Q: The site on this phosphate ABC transporter substrate-binding protein from Oceanospirillaceae mixes methionines, leucines and a tyrosine with arginines and exposed backbone. How can a helical minibinder cover the greasy parts while satisfying the polar ones?

Target: MKKLLMYLLMLTPATPAISFADDGLMVIANTGGKEITLTREQVRNLFMGASLGYDFNPVALPPRNHVRSLFNAQVIGLTESRIQSYWSQMKFTGRMKPPKELNNPEAILEFISQNRGSVGYVPAGVEIPASLTVVYATDM

Starting binder: DDDDDDDEIALKIAKRILDIALKILKKIRKELKKKAKEKGDKKAVKKIDKAIDYLYMIVMLAYLDFEQKVLNQ

Predicted complex (target, then binder):
Amino acid sequence: MKKLLMYLLMLTPATPAISFADDGLMVIANTGGKEITLTREQVRNLFMGASLGYDFNPVALPPRNHVRSLFNAQVIGLTESRIQSYWSQMKFTGRMKPPKELNNPEAILEFISQNRGSVGYVPAGVEIPASLTVVYATDM
Amino acid sequence: DDDDDDDEIALKIAKRILDIALKILKKIRKELKKKAKEKGDKKAVKKIDKAIDYLYMIVMLAYLDFEQKVLNQ
Repeated sequence: MKKLLMYLLMLTPATPAISFADDGLMVIANTGGKEITLTREQVRNLFMGASLGYDFNPVALPPRNHVRSLFNAQVIGLTESRIQSYWSQMKFTGRMKPPKELNNPEAILEFISQNRGSVGYVPAGVEIPASLTVVYATDM
Repeated sequence: DDDDDDDEIALKIAKRILDIALKILKKIRKELKKKAKEKGDKKAVKKIDKAIDYLYMIVMLAYLDFEQKVLNQ
């Protein structure tokens, strides 16, 4: 009984407090030189397949990569298994696809540099080409 | 015990709500697109698809957030 009442309270729009880890991330986009800043929610929406604001194409690191695990925890707020379950369900809509996966941060930056309108994430402290824009960064 | 039964009930209810919400969104998409196509309004069709895709994502993410909390994962 008490646990069911607690679940009803969890259905409210209030988000639980997210602990900020000191393992930093940067979200990098090829904006064509425009200065753009995204909220965490906007980044989450882009990587989960739909956004009402910006039409960026997401690229991600693969599931076994530690940086991907940090991004899942700090930005998406779901475990890898839940994200895979999400994409398994969304594939049947035929309209949404998971992000393209690239093996490492260097591959992410190279792809983004060559593809206007793409967005990806890398560890904080990675050198970012001047032609690219940091659109979101975790608090450090 | 009692807590496990409550978890199972909560997940069952949440899954049922999810299924109903997705069915409603599927119907709304179909009706709105039918009307837009009858008028030849390709911009409206694209906007409808984009809006419904966003709502589908929001509903699914809300369910997965809830499921994860119930299962403490």

A: The binder's second helix lies across the site, with M57, M60, L61 and L64 around target Y86, and acidic side chains facing target R44, R82 and R95. All structures here are computed, and each binding change reflects how a structure prediction model rates that variant's interface, not a measurement.

Q: What does L61Y do to the binder?

A: The modelled interface improves. Leucine sits against target M48 and Y86, whereas tyrosine reaches R44 and L78 and hydrogen-bonds to the I76 backbone. A ring with a polar tip seems to suit this mixed patch, although binder D65 loses its salt bridge to target R44. This mutant becomes the parent sequence, the basis for comparison.

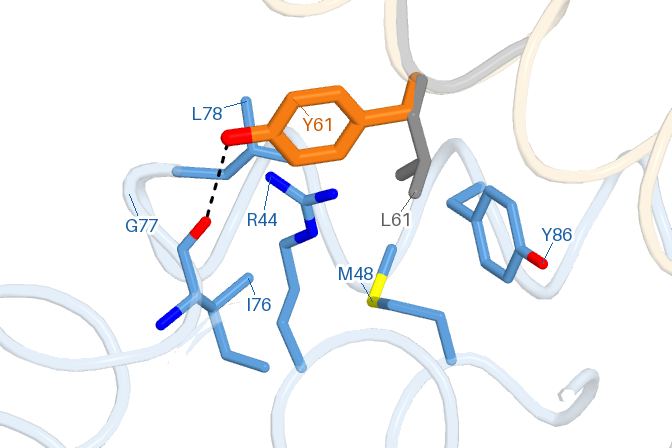
L61Y near target R44, M48, I76 and L78, with the old side chain gray, the new one orange and target residues blue. Each close-up shows one of several predicted models, with close polar atoms joined by dashes; the text follows the consensus of the predictions, so the two can differ.

Q: And D49Y+D53L+Y54L?

A: The predicted effect is negative. Both salt bridges to target R95 disappear, and binder Y49 finds no lasting partner. L53 meets target T93 and M96, but L54 only grazes A50, where tyrosine covered S51 and L52. Lost charge pairing and lost packing may both contribute.

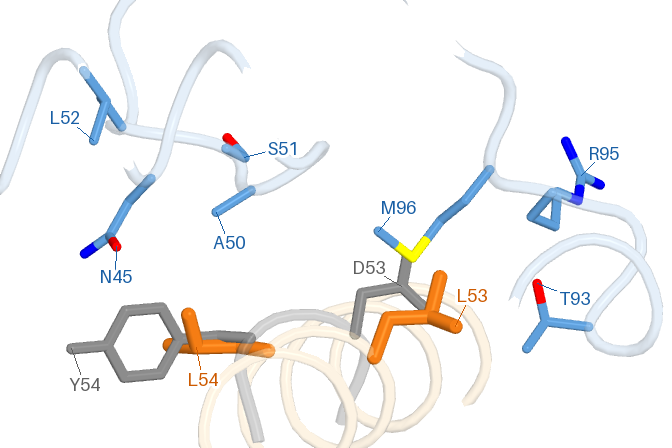
D53L and Y54L near target A50, S51, L52, R95 and M96.

Q: How does Y54I+M57L+E67Y fare?

A: The modelled interface deteriorates sharply, and the binder can no longer be placed reliably. In the parent sequence, M57 nestles among target N45, M48, A50 and Y86, Y54 covers S51 and L52, and E67 pairs with R82. Any of these changes could be responsible.

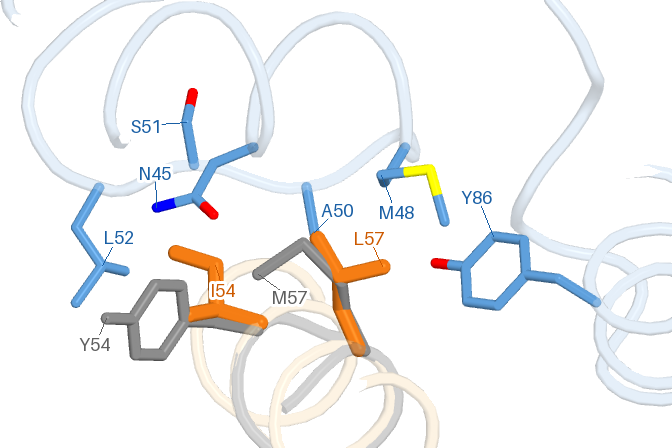
M57L and Y54I, laid onto the earlier pose, near target M48, A50, L52 and Y86.

Q: What about D49N alone?

A: The predicted effect is neutral. Asparagine still rests against target R95 without the salt bridge, so this charge seems dispensable while binder D53 keeps its own. The parent sequence retains D49.

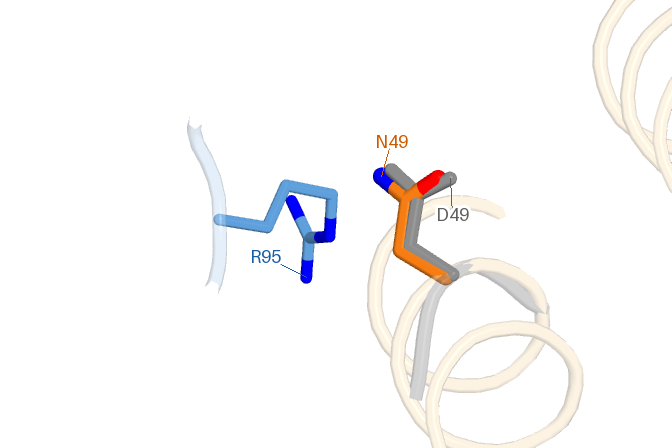
D49N beside target R95, with the old binder laid onto the new pose.

Q: What comes of D53E+Y54Q+Q68M?

A: The predicted effect is strongly negative. Binder E53 still pairs with target R95, and Q54 trades ring packing for a hydrogen bond to the S51 backbone. M68 fills glutamine's place but cannot reproduce its hydrogen bonds to the backbone of target G77 and T79. That is a plausible cost, though it is not isolated.

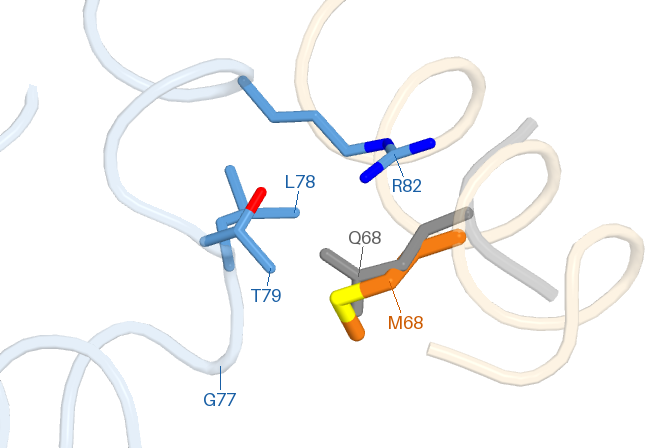
Q68M beside target G77, L78, T79 and R82.

Q: And K50N+L64D+D65A?

A: The modelled interface deteriorates greatly. Binder D64 gains a salt bridge to target R82 but gives up leucine's contact with Y86, while N50 loses lysine's pairing with target D55 and A65 makes no stable contact. The binder shifts, and its Q68 loses both backbone hydrogen bonds. A charge beside target L78 probably fits poorly.

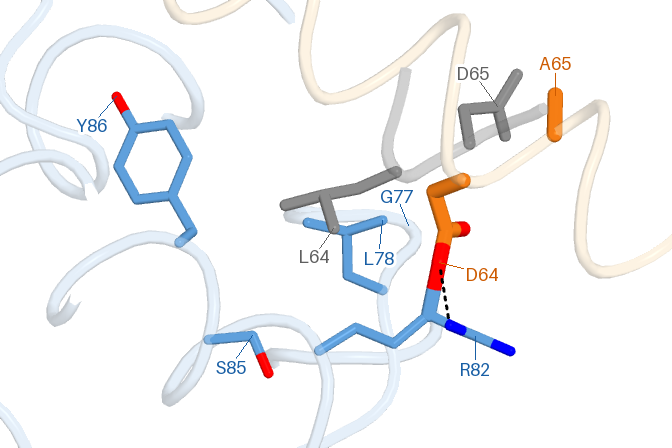
L64D and D65A near target L78, R82 and Y86.

Q: Where does Y56K+M57L+E67L lead?

A: To a large negative predicted effect, with no dependable placement. The mutations remove the ring lying on target M90 and T93, the methionine beside M48, and the acid paired with R82. Binder positions 57 and 67 again change together, so their roles cannot be separated.

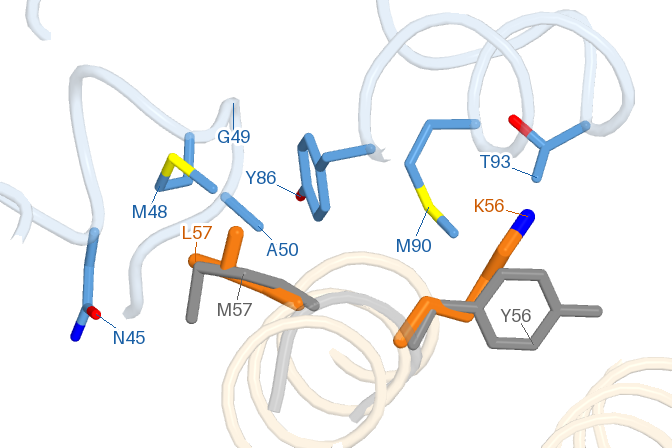
M57L and Y56K, laid onto the earlier pose, near target M48, Y86, M90 and T93.

Q: What about L22M+Y56L+D65L?

A: The predicted effect is positive. Binder D65 only skims target G77 and L78, whereas L65 settles against L78. L56 touches target M90 and T93 more lightly than tyrosine, and M22 just reaches M90. Replacing an unpaired acid beside a leucine may help, but no mutation earns the credit alone. All three join L61Y in the parent sequence.

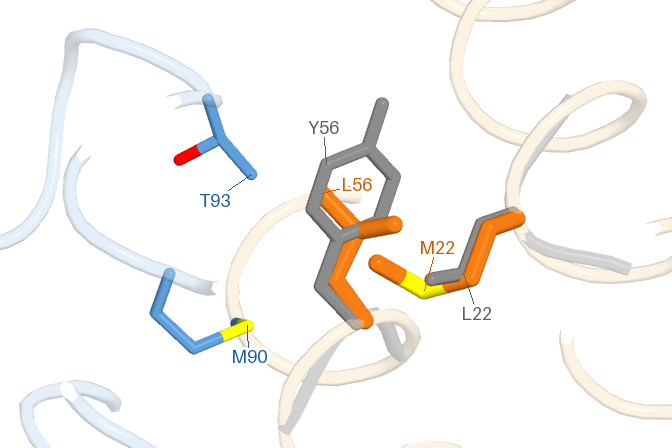
Y56L and L22M near target M90 and T93.

Q: How about D53A+Y61R+L65F?

A: The modelled interface deteriorates severely, leaving the binder's position uncertain. Alanine cannot keep aspartate's salt bridge to target R95, arginine replaces the ring beside R44 with a like charge, and phenylalanine adds bulk by L78. Each is a possible cause.

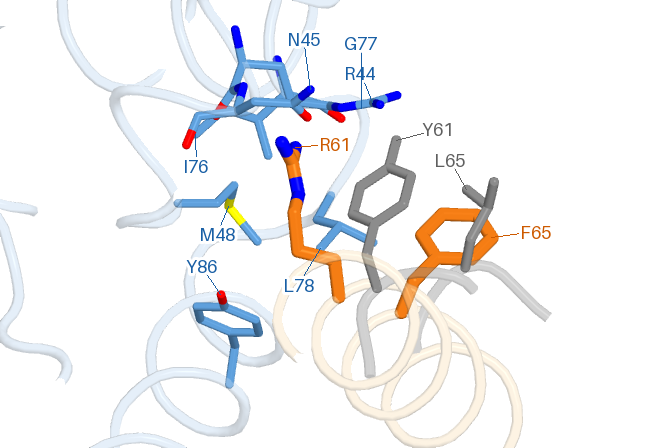
Y61R and L65F, laid onto the earlier pose, near target R44, I76 and L78.

Q: And K50D+L56F+E67M?

A: Here the predicted effect is negative. Binder F56 lies more fully on target M90 and T93 than leucine does, and position 50 remains peripheral, but M67 loses the salt bridge to target R82. The extra packing may not repay that loss.

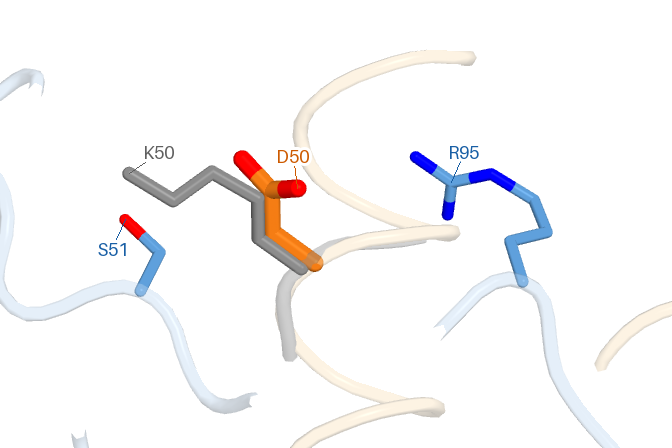
K50D near target S51 and R95.

Q: What happens with D53E+Y61S+L64F?

A: The modelled interface deteriorates. Binder E53 preserves the pairing with target R95, and F64 adds S85 and Q89 to leucine's contacts. Serine, however, gives up tyrosine's packing and its hydrogen bond to target I76, which may leave that patch underfilled.

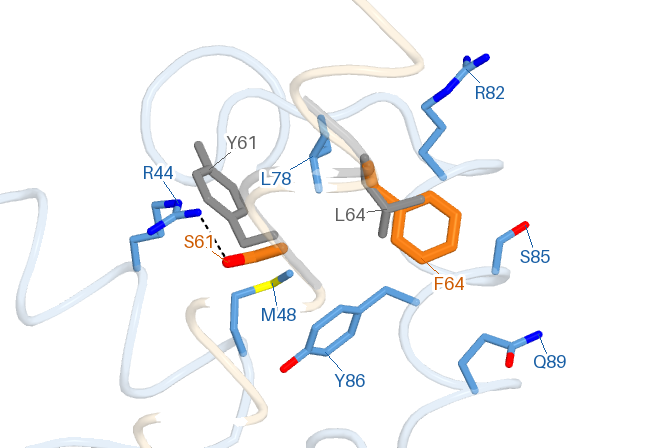
L64F and Y61S near target R44, M48, L78, Y86 and Q89.

Q: And L64F by itself?

A: The predicted effect is strongly negative, and no reliable arrangement emerges. Leucine fits against target L78 and Y86, where a ring may be too bulky. Phenylalanine does find a place in the preceding mutant, perhaps because the small binder S61 leaves room.

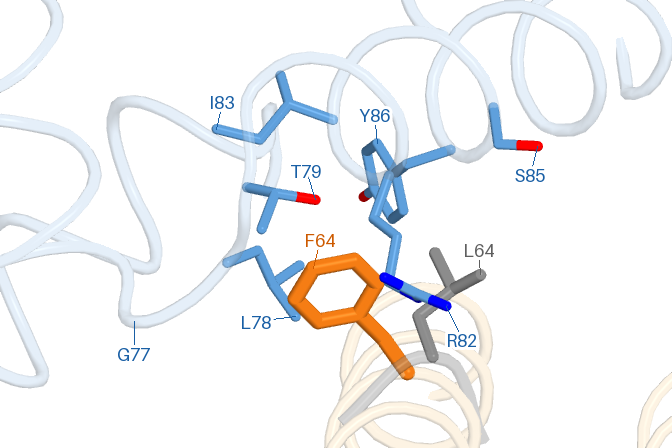
L64F, laid onto the earlier pose, near target L78, R82 and Y86.

Q: Does K50Q change anything?

A: The modelled interface is about the same. Lysine brushes target S51, L52 and R95, and glutamine brushes L52 and D55, so this edge position appears to contribute little. K50 stays.

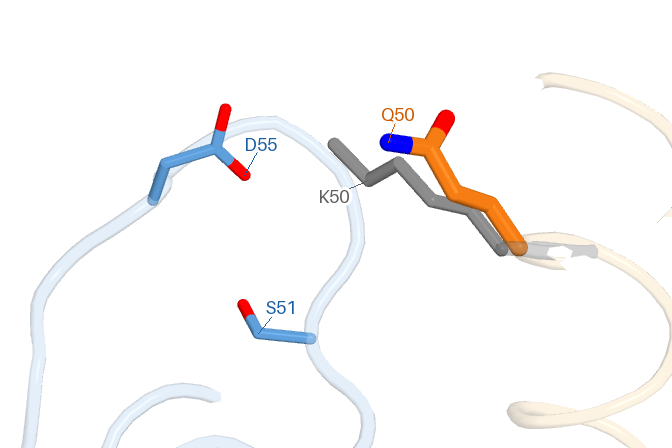
K50Q near target S51 and D55.

Q: What about E8M?

A: The predicted effect is negligible. Neither side chain on the binder's first helix holds a contact with the target, and the mutation is not kept.

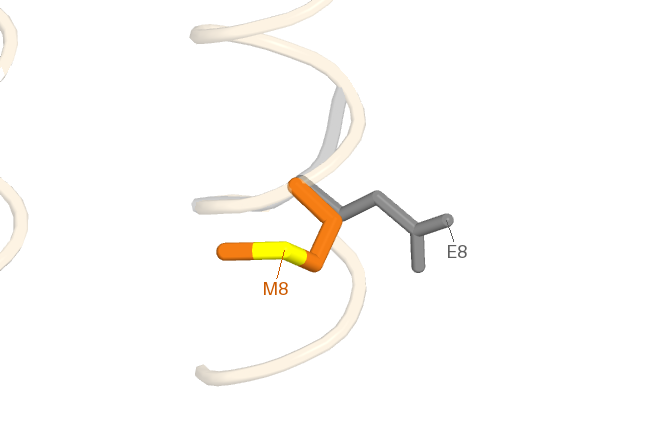
E8M, with no target residue close enough to draw.

Q: And E31K?

A: The modelled interface is essentially unchanged. Both side chains stay clear of the target. Binder E67 and Q73 gain contacts with target R82, without evident benefit, and E31 remains.

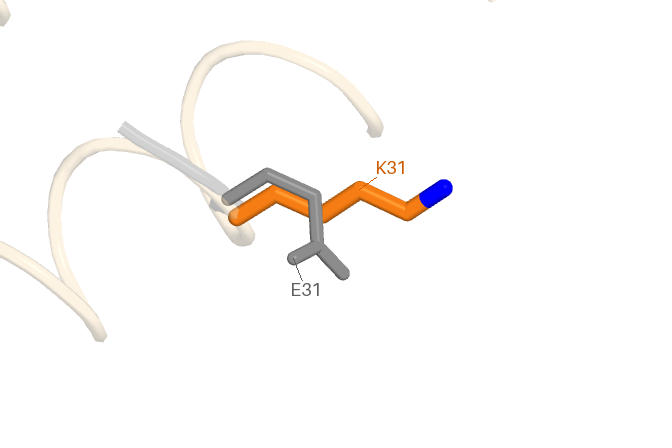
E31K, with no target residue within drawing range.

Q: How does R29I+L64Y+L65M turn out?

A: The modelled interface deteriorates markedly, with no trustworthy placement. Removing binder R29 should ease repulsion from target R95, but both leucines against L78 also change. A ring at 64 alongside binder Y61 echoes L64F, suggesting crowding.

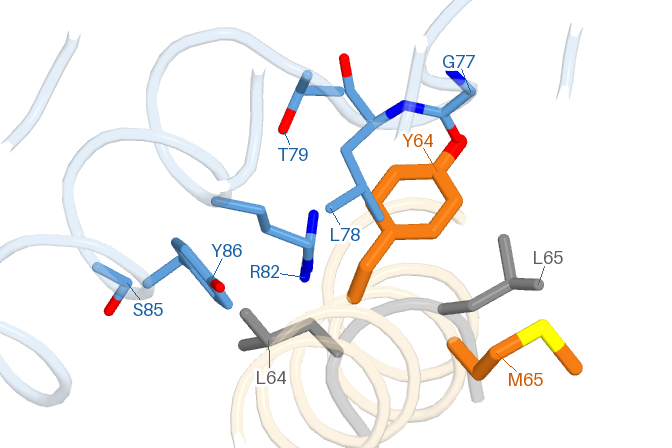
L64Y and L65M, laid onto the earlier pose, near target L78, R82 and Y86.

Q: And D53M+I58E+Q68V?

A: The predicted effect is negative by a wide margin. Binder E58 forms a salt bridge with target R44, which isoleucine hardly touches. But M53 keeps only the M96 contact, losing R95, and V68 cannot hydrogen-bond to the target backbone at G77 and T79. One new ion pair apparently cannot offset these losses.

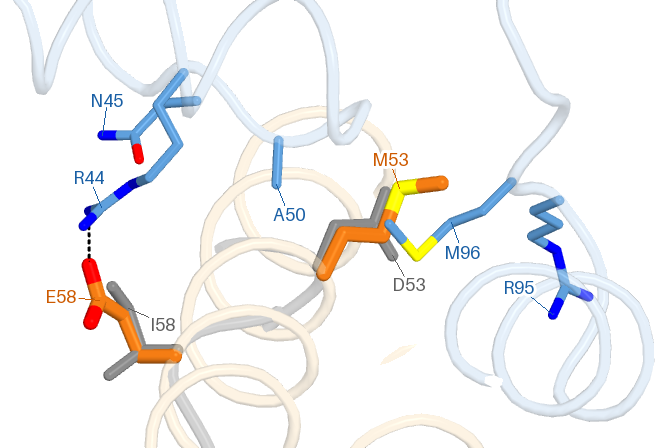
D53M and I58E near target R44, R95 and M96.

Q: Which design is best overall?

A: The one carrying L22M+Y56L+L61Y+D65L. Its modelled interface improves greatly on the start and is predicted with confidence.

Final binder: DDDDDDDEIALKIAKRILDIAMKILKKIRKELKKKAKEKGDKKAVKKIDKAIDYLLMIVMYAYLLFEQKVLNQ

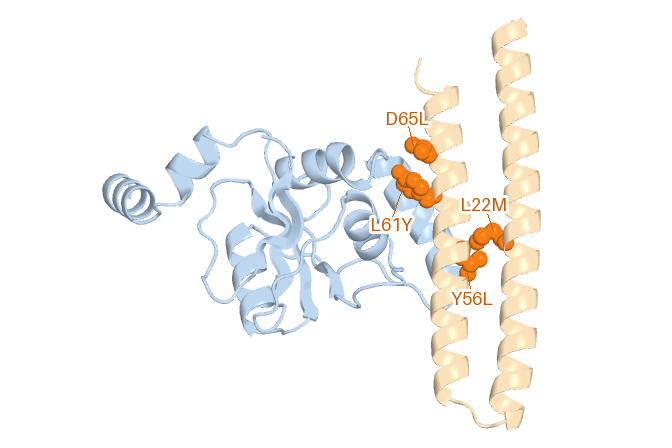
The final complex, with the target pale blue, the binder pale orange and changed side chains as orange spheres.

Q: What does this target want from a binder?

A: The predictions favor a nonpolar stripe of binder M57, M60, L64 and L65 across target M48, Y86 and L78, with Y61 supplying both a ring and a hydrogen bond to the target I76 backbone. Around it, they favor binder Q68 for the backbone at G77 and T79, and acids at 53 and 67 for target R95 and R82. Most of these preferences are inferred from combined mutations, and Y61 has the most direct support.

They disfavor a ring at binder position 64 alongside Y61 and, less certainly, a charge at 64, serine or arginine at 61, leucine at 57, and nonpolar replacements at 53, 67 or 68. Binder positions 8, 31, 49 and 50 each tolerate the single mutation tried there.